# Shaping a nanobody interface with the AKT-2 PH domain

The target is the PH domain of the *Caenorhabditis elegans* serine/threonine-protein kinase akt-2.

Target sequence: DIVIESWLHKKGEHIRNWRPRYFILFRDGTLLGFRSKPKEDQPLPEPLNNFMIRDAATVCLDKPRPNMFIVRCLQWTTVIERTFYADSADFRQMWIEAIQAVSS

Starting nanobody, numbered sequentially along its chain: QVQLQESGGGLVQAGGSLRLSCAVSGISVTSVLTYWYRQAPGKQRELVAIITSSGITDYADSAKGRFTISRDNTKNTVYLQMDNLKPEDTAVYYCNALRRRRDYWGQGTQVTVSS

Backbone model:
């Protein structure tokens, strides 16, 4: 039960560079990132990124890169932020709408 | 209550065209993500196309170049135009709407493509 999937660039948590990842957002709010696109006829490999999207907010930016967006989730008492950019403004908007569709 | 009702399926010869409709009531097509899926007998349901609340579209590889998802906001209806149909497009086609973790499904419409 997938909401959307595509390539995104994600800002690394330790080394703060941009990393391409294939992201899949599930309808339960699970967001998984992979090094490559998973094959349809095989079980999902171990993800490199695993997040839960709940009461998420998004912010769009076009600097330092075009088509950026930040996802902010409040988990318990901690705000968690993750930063991405998409290949196009259309894909950025699709991701924002998808994230909102799985938020309460 | 939210309802989705597909129509426009039928029997068509290979190379032909069909236009499917998904009439939506109880919720606006501009407030949901709307999908077309299909399922052939004995196969898993597969994504065909998506249109977002703002009108952005995307397609599965099998549909690109042949199928077009669109909508008419005044009729609150989503469409799937299917051109150059092939026997492997034979399936039940479903529309599905997603908003705030709620999924709404139509009953499906049969598309049969004869060689």
């Amino acid at each position: 039960d997938i909401v959307i999937e595509s390539w995104l660039h994600k800002k690394g948590e330790h080394i703060r560079n941009w990393r391409p990842r294939y992201f899949i957002l599930f309808r339960d709010g699970t967001l998984l990132g992979f090094r490559s696109k998973p094959k349809e006829d095989q079980p999902l490999p171990e993800p490199l990124n695993n997040f839960m999207i709940r009461d998420a907010a998004t912010v769009c930016l076009d600097k330092p890169r075009p088509n950026m967006f930040i996802v902010r989730c409040l988990q318990w008492t901690t705000v968690i932020e993750r930063t991405f950019y998409a290949d196009s403004a259309d894909f950025r908007q699709m991701w924002i709408e998808a994230i909102q569709a799985v938020s309460s | 209550q939210v309802q989705l009702q597909e129509s426009g399926g039928g029997l068509v010869q290979a190379g032909g065209s069909l236009r499917l409709s998904c009439a939506v009531s109880g919720i606006s097509v501009t407030s949901v993500l709307t999908y077309w899926y299909r399922q052939a007998p004995g196969k898993q349901r597969e994504l065909v196309a998506i249109i977002t609340s703002s009108g952005i579209t995307d397609y599965a590889d099998s549909a690109k170049g042949r199928f077009t998802i669109s909508r008419d906001n005044t009729k609150n209806t989503v469409y799937l135009q299917m051109d150059n149909l092939k026997p492997e497009d034979t399936a039940v086609y479903y529309c599905n709407a997603l908003r705030r973790r709620r999924d709404y499904w139509g009953q499906g419409t049969q598309v049969t493509v004869s060689s």

All structures and binding outcomes here are predicted, and none has been measured.

## The helical face and its neighboring strand

In the first trial, the L33M/S54Q mutant looks like a step backward in predicted binding. Met33 in CDR1 rests on target Glu97 and Ala98 as leucine does. In CDR2, however, Gln54 loses the backbone and side-chain hydrogen bonds that serine makes to Glu97, and binder Thr52 loses its bond too. These losses may outweigh a new salt bridge from binder Asp61 to target Lys37. The starting design remains the template for further mutation.

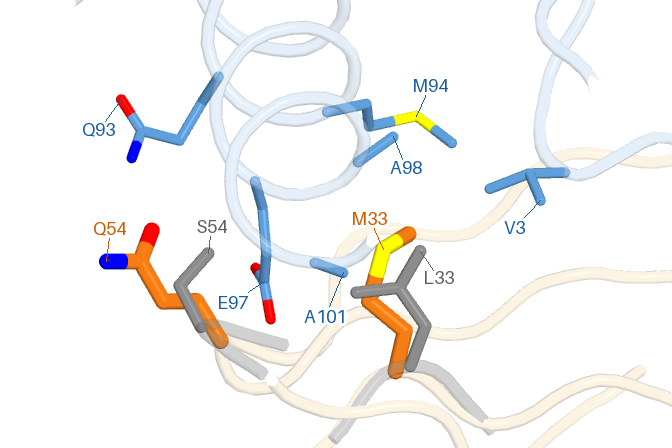
L33M/S54Q near target Gln93, Glu97 and Ala98, with old side chains gray, new ones orange and target residues blue. Here and below, any dashes link polar atoms that lie close in one sampled model; the text goes by what most predictions agree on, which may be fewer bonds.

With V32P/L98F in place, the binder is predicted to bind far better, and it becomes the template. In CDR3, Leu98 touches target Val3 and Ala101, whereas Phe98 also reaches Arg27 and Val102. The broader ring plausibly fills this largely nonpolar patch. Binder position 32 makes no lasting contact either way, but proline could stiffen CDR1, so neither mutation earns sole credit.

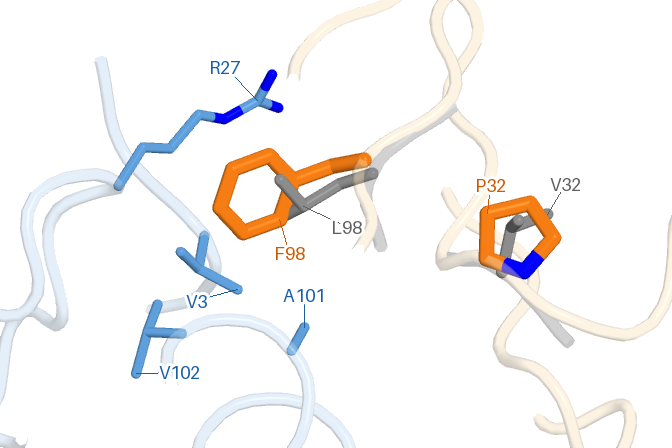
V32P/L98F with target Val3, Arg27, Ala101 and Val102.

For S54Y/R101P, the prediction is severely impaired binding. No reliable complex emerges, so any explanation rests on the template. There, Ser54 bonds to target Glu97, while Arg101 bonds to the backbone of target Asp28, Ala101 and Val102. Proline lacks both arginine's side-chain donors and a backbone NH, and tyrosine may be too bulky to replace serine.

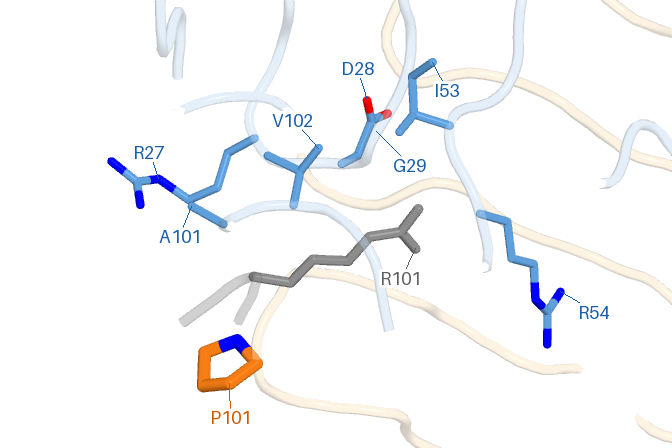
R101P near target Asp28, Ala101 and Val102.

The I56L/R99K variant is expected to associate about as readily as the template, which is retained. Leu56 covers the same target Asp90, Gln93 and Met94 as isoleucine, and Lys99, like arginine, only grazes target Ala101. Binder Ile50 and Asp58 lose contact with Met94 at no evident net cost.

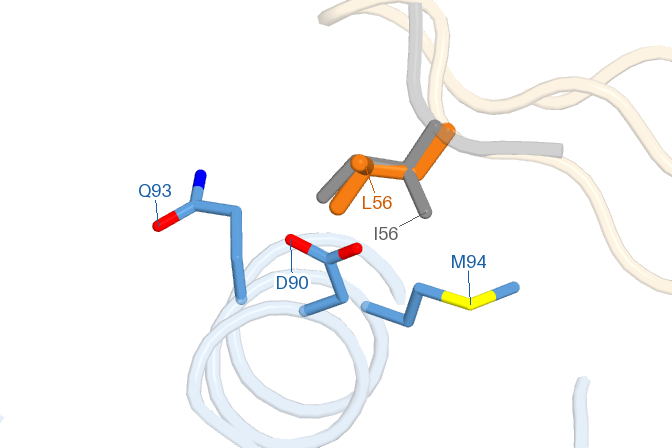
I56L with target Asp90, Gln93 and Met94.

When Y35E/D58L is modeled, the complex is strongly destabilized. Binder Tyr35 bonds to the backbone of target Val3 and lies against Val3 and Arg27. Glutamate trades all this for a salt bridge with Arg27, apparently a poor exchange. Leu58 keeps aspartate's contact with target Met94, but binder Ile50 and Thr52 lose theirs.

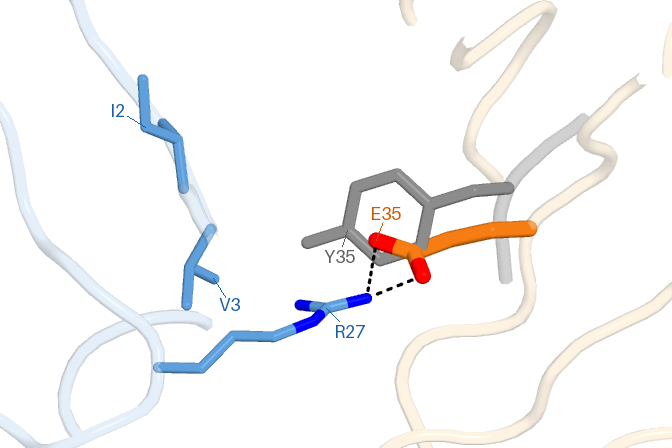
Y35E with target Ile2, Val3 and Arg27.

## CDR3 and the end of the helix

The F98I/R99Y mutant looks like a large step backward in predicted binding. It cannot be placed reliably on the target. In the template, Arg99 only brushes target Ala101 while Phe98 spans Val3, Arg27, Ala101 and Val102, making loss of that ring the likelier cause.

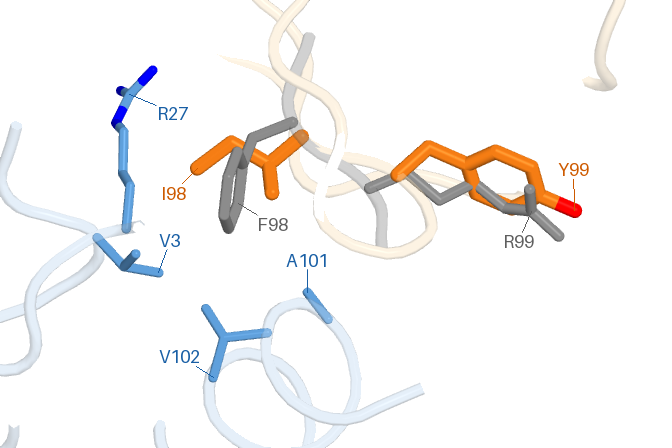
F98I/R99Y with target Val3, Arg27, Ala101 and Val102.

With I50R/F98M in place, the binder is expected to bind far worse. Its placement is again uncertain. Flexible methionine may substitute poorly for the flat ring of Phe98, and arginine introduces a charge where binder Ile50 meets the target's nonpolar Met94. Either could be responsible.

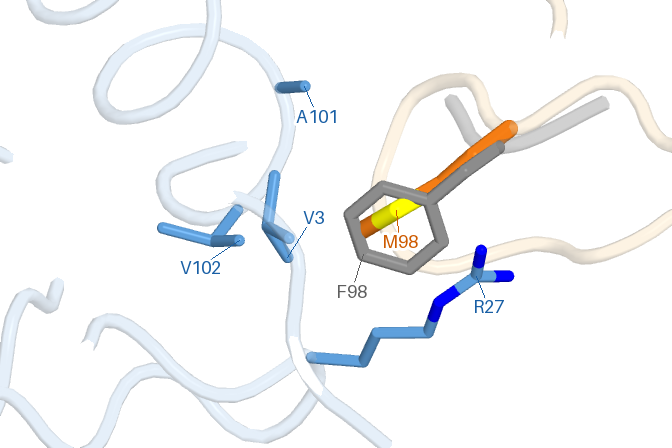
F98M with target Val3, Arg27, Ala101 and Val102.

Modeling N96F/R101G indicates impaired binding. Phe96 lies against target Arg27 without asparagine's hydrogen bond. Gly101 keeps the main-chain bond to target Ala101 but loses arginine's contacts with Asp28 and Val102. Backbone pairing alone seems insufficient to preserve this loop's contribution.

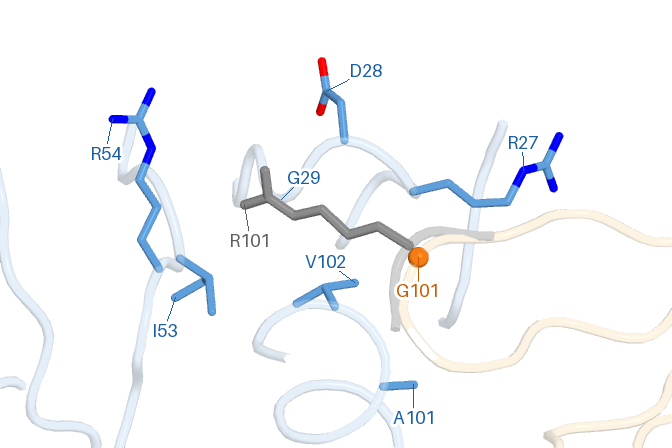
R101G near target Asp28, Ala101 and Val102.

The L33I/R101Y variant is predicted to associate less readily than the template. Ile33 retains leucine's contact with target Ala98 but loses Ala101, and binder Ile50 leaves target Met94. Tyr101 remains well engaged, touching target Asp28, Val102 and Ser103, although it bonds to the backbone of Ile53 in place of Asp28. The contacts do not single out a cause.

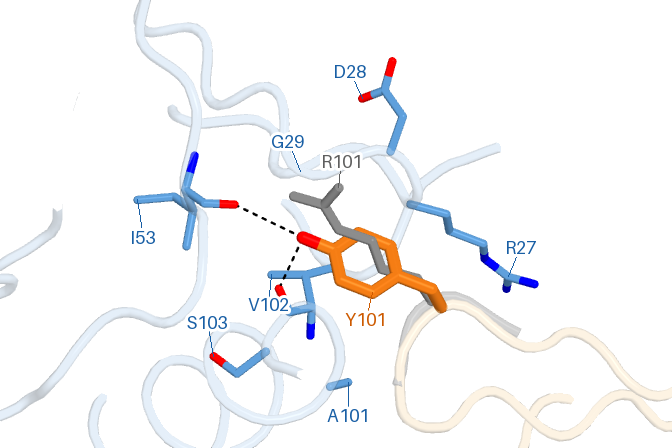
R101Y near target Asp28, Ile53, Val102 and Ser103.

## CDR1, CDR2 and the surface around target Met94

When Y35L/I50Y is modeled, the complex is greatly destabilized. No dependable arrangement is found. Leucine cannot supply the hydrogen bond from binder Tyr35 to target Val3, and tyrosine may crowd the place where binder Ile50 meets target Met94.

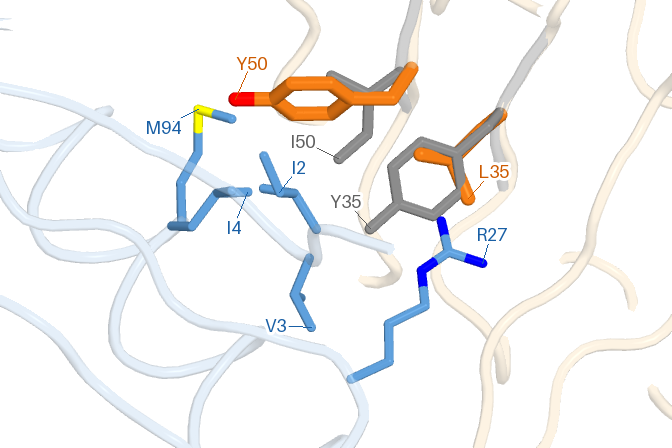
Y35L/I50Y laid onto the template's pose, near target Val3, Arg27 and Met94.

The I56V/T57A mutant looks like a setback for predicted binding. Val56 still touches target Asp90, Gln93 and Met94, and binder position 57 has no persistent contact before or after. The contacts leave this decline unexplained.

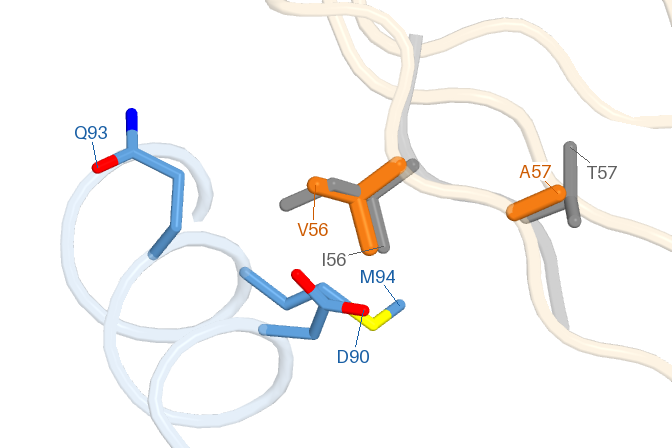
I56V/T57A with target Asp90, Gln93 and Met94.

With S53G/D58N in place, the binder is predicted to bind better, and both mutations join the template. Gly53 keeps serine's backbone bond to target Glu97, and Asn58 rests on target Met94 as aspartate does, so the contacts do not explain the gain. Removing a negative charge may suit a helix bearing Asp90 and Glu97, or glycine may ease the CDR2 turn.

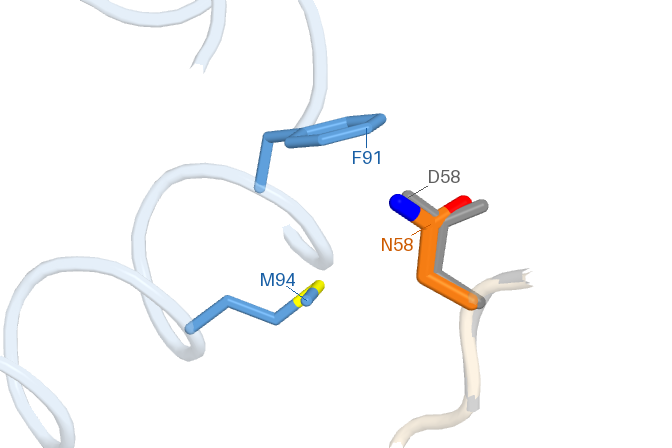
D58N with target Phe91 and Met94.

For I50E/T52I, the model gives greatly impaired binding. Glu50 scarcely reaches target Met94, against which Ile50 sits in the template. Ile52 touches target Gln93, Met94 and Glu97 but lacks threonine's hydroxyl for bonding to Glu97. Both exchanges appear to mismatch the local polarity, and binder Tyr35 also loses its packing against target Val3 and Arg27.

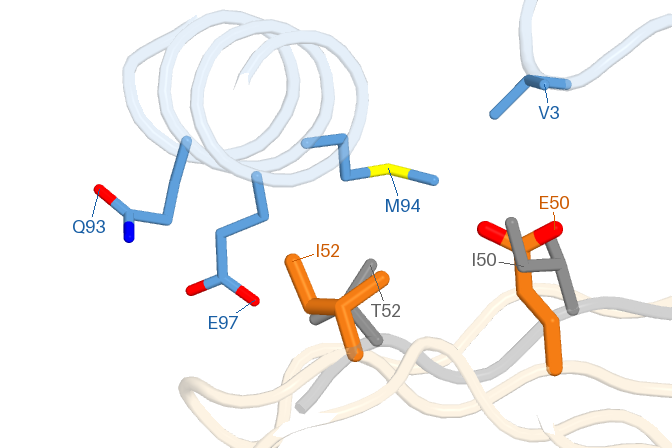
I50E/T52I with target Val3, Gln93, Met94 and Glu97.

The Y35R/I56K variant is expected to associate far less readily than the template. Lys56 preserves isoleucine's contacts and adds a salt bridge to target Asp90. Arg35, however, only skims target Ile2 and Val3, losing tyrosine's hold, while binder Tyr37 and Asn96 lose their bonds to target Arg27. Repulsion between the arginines is a plausible cause.

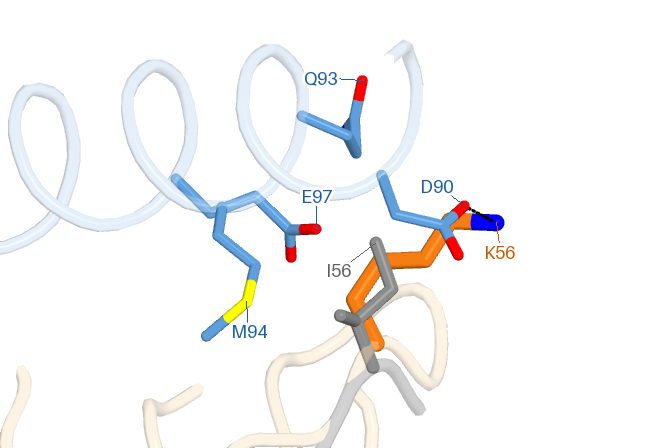
I56K with target Asp90, Gln93, Met94 and Glu97.

## Polar contacts at target Glu97 and Arg27

When S54T/R100N is modeled, the complex's stability is essentially unaffected, and the template stands. Thr54 retains a hydroxyl and reproduces serine's bonds to target Glu97. Asn100 keeps arginine's main-chain bond to target Ala101, which probably depends little on the side chain. Its added contact with target Ser104 brings no apparent net benefit.

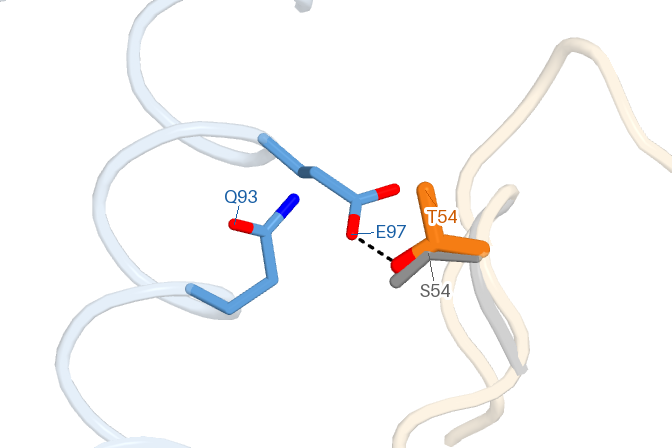
S54T with target Gln93 and Glu97.

The I50L/D103F mutant looks like a loss in computed affinity. Leu50 makes only glancing contact with target Met94. Phe103 spreads over target Asp1, Val3 and Arg27 but forfeits aspartate's salt bridge to Arg27, which also loses its contacts with binder Tyr35 and Tyr37. The new packing seems not to repay that disruption.

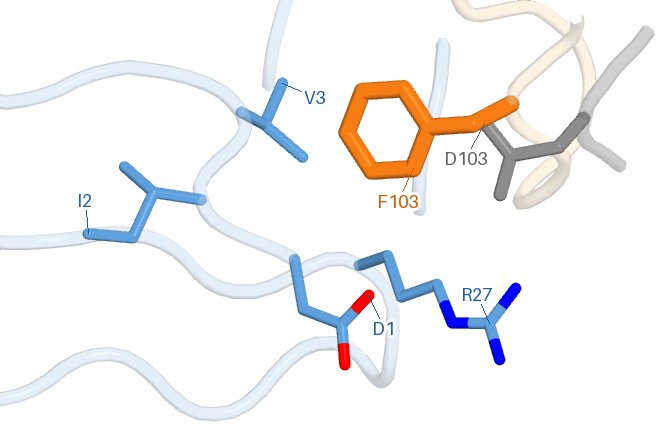
D103F with target Asp1, Ile2, Val3 and Arg27.

With S54A/N96Y in place, the binder is predicted to bind worse. Ala54 touches target Gln93 and keeps the backbone bond to Glu97, but lacks serine's side-chain bond. Tyr96 bonds to target Arg27 as asparagine does and also lies against it. Its bulk may displace binder Tyr35, which loses its packing against target Val3 and Arg27.

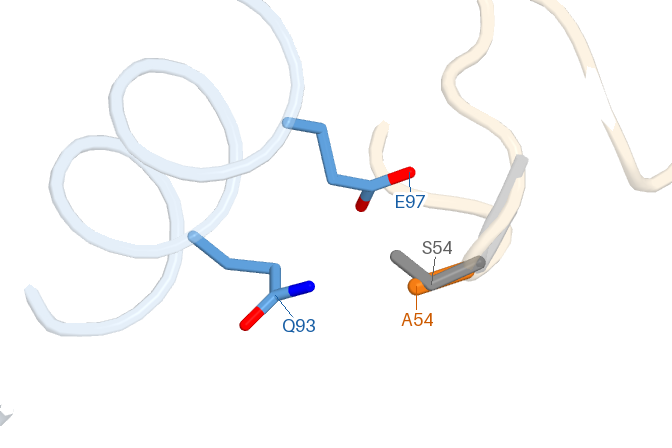
S54A with target Gln93 and Glu97.

## The interface as a whole

The best design carries V32P/S53G/D58N/L98F. Its interface is modeled with confidence, and its predicted binding is far better than that of the starting nanobody.

Final sequence: QVQLQESGGGLVQAGGSLRLSCAVSGISVTSPLTYWYRQAPGKQRELVAIITGSGITNYADSAKGRFTISRDNTKNTVYLQMDNLKPEDTAVYYCNAFRRRRDYWGQGTQVTVSS

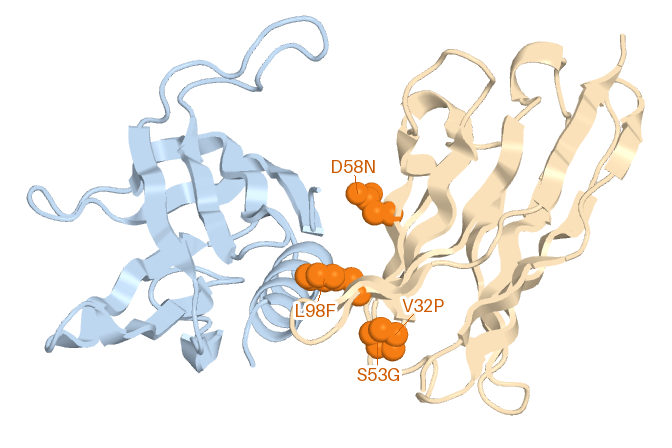
The final complex, with the target pale blue, the binder pale orange and side chains that differ from the start as orange spheres.

The predictions favor aromatic residues against target Val3 and Arg27: binder Phe98, and Tyr35 with its bond to the target backbone. Binder Tyr37, Asn96 and Asp103 supply Arg27 with polar partners, while Arg101 offers a long hydrogen-bond donor to the backbone near the helix end. Along the helix, they favor binder Ile50 against target Met94, isoleucine or leucine at 56, and small hydroxyl side chains at 52 and 54 for target Glu97. Binder Gly53 and Asn58 are favored together, as are Pro32 and Phe98.

Because every mutation is tested in a pair, the preferences at single positions are inferences. Within that limit, the predictions argue against charge at binder positions 35 and 50, removing the ring at 98, replacing Arg101, and bulky residues at 96 or 103 that disturb Tyr35.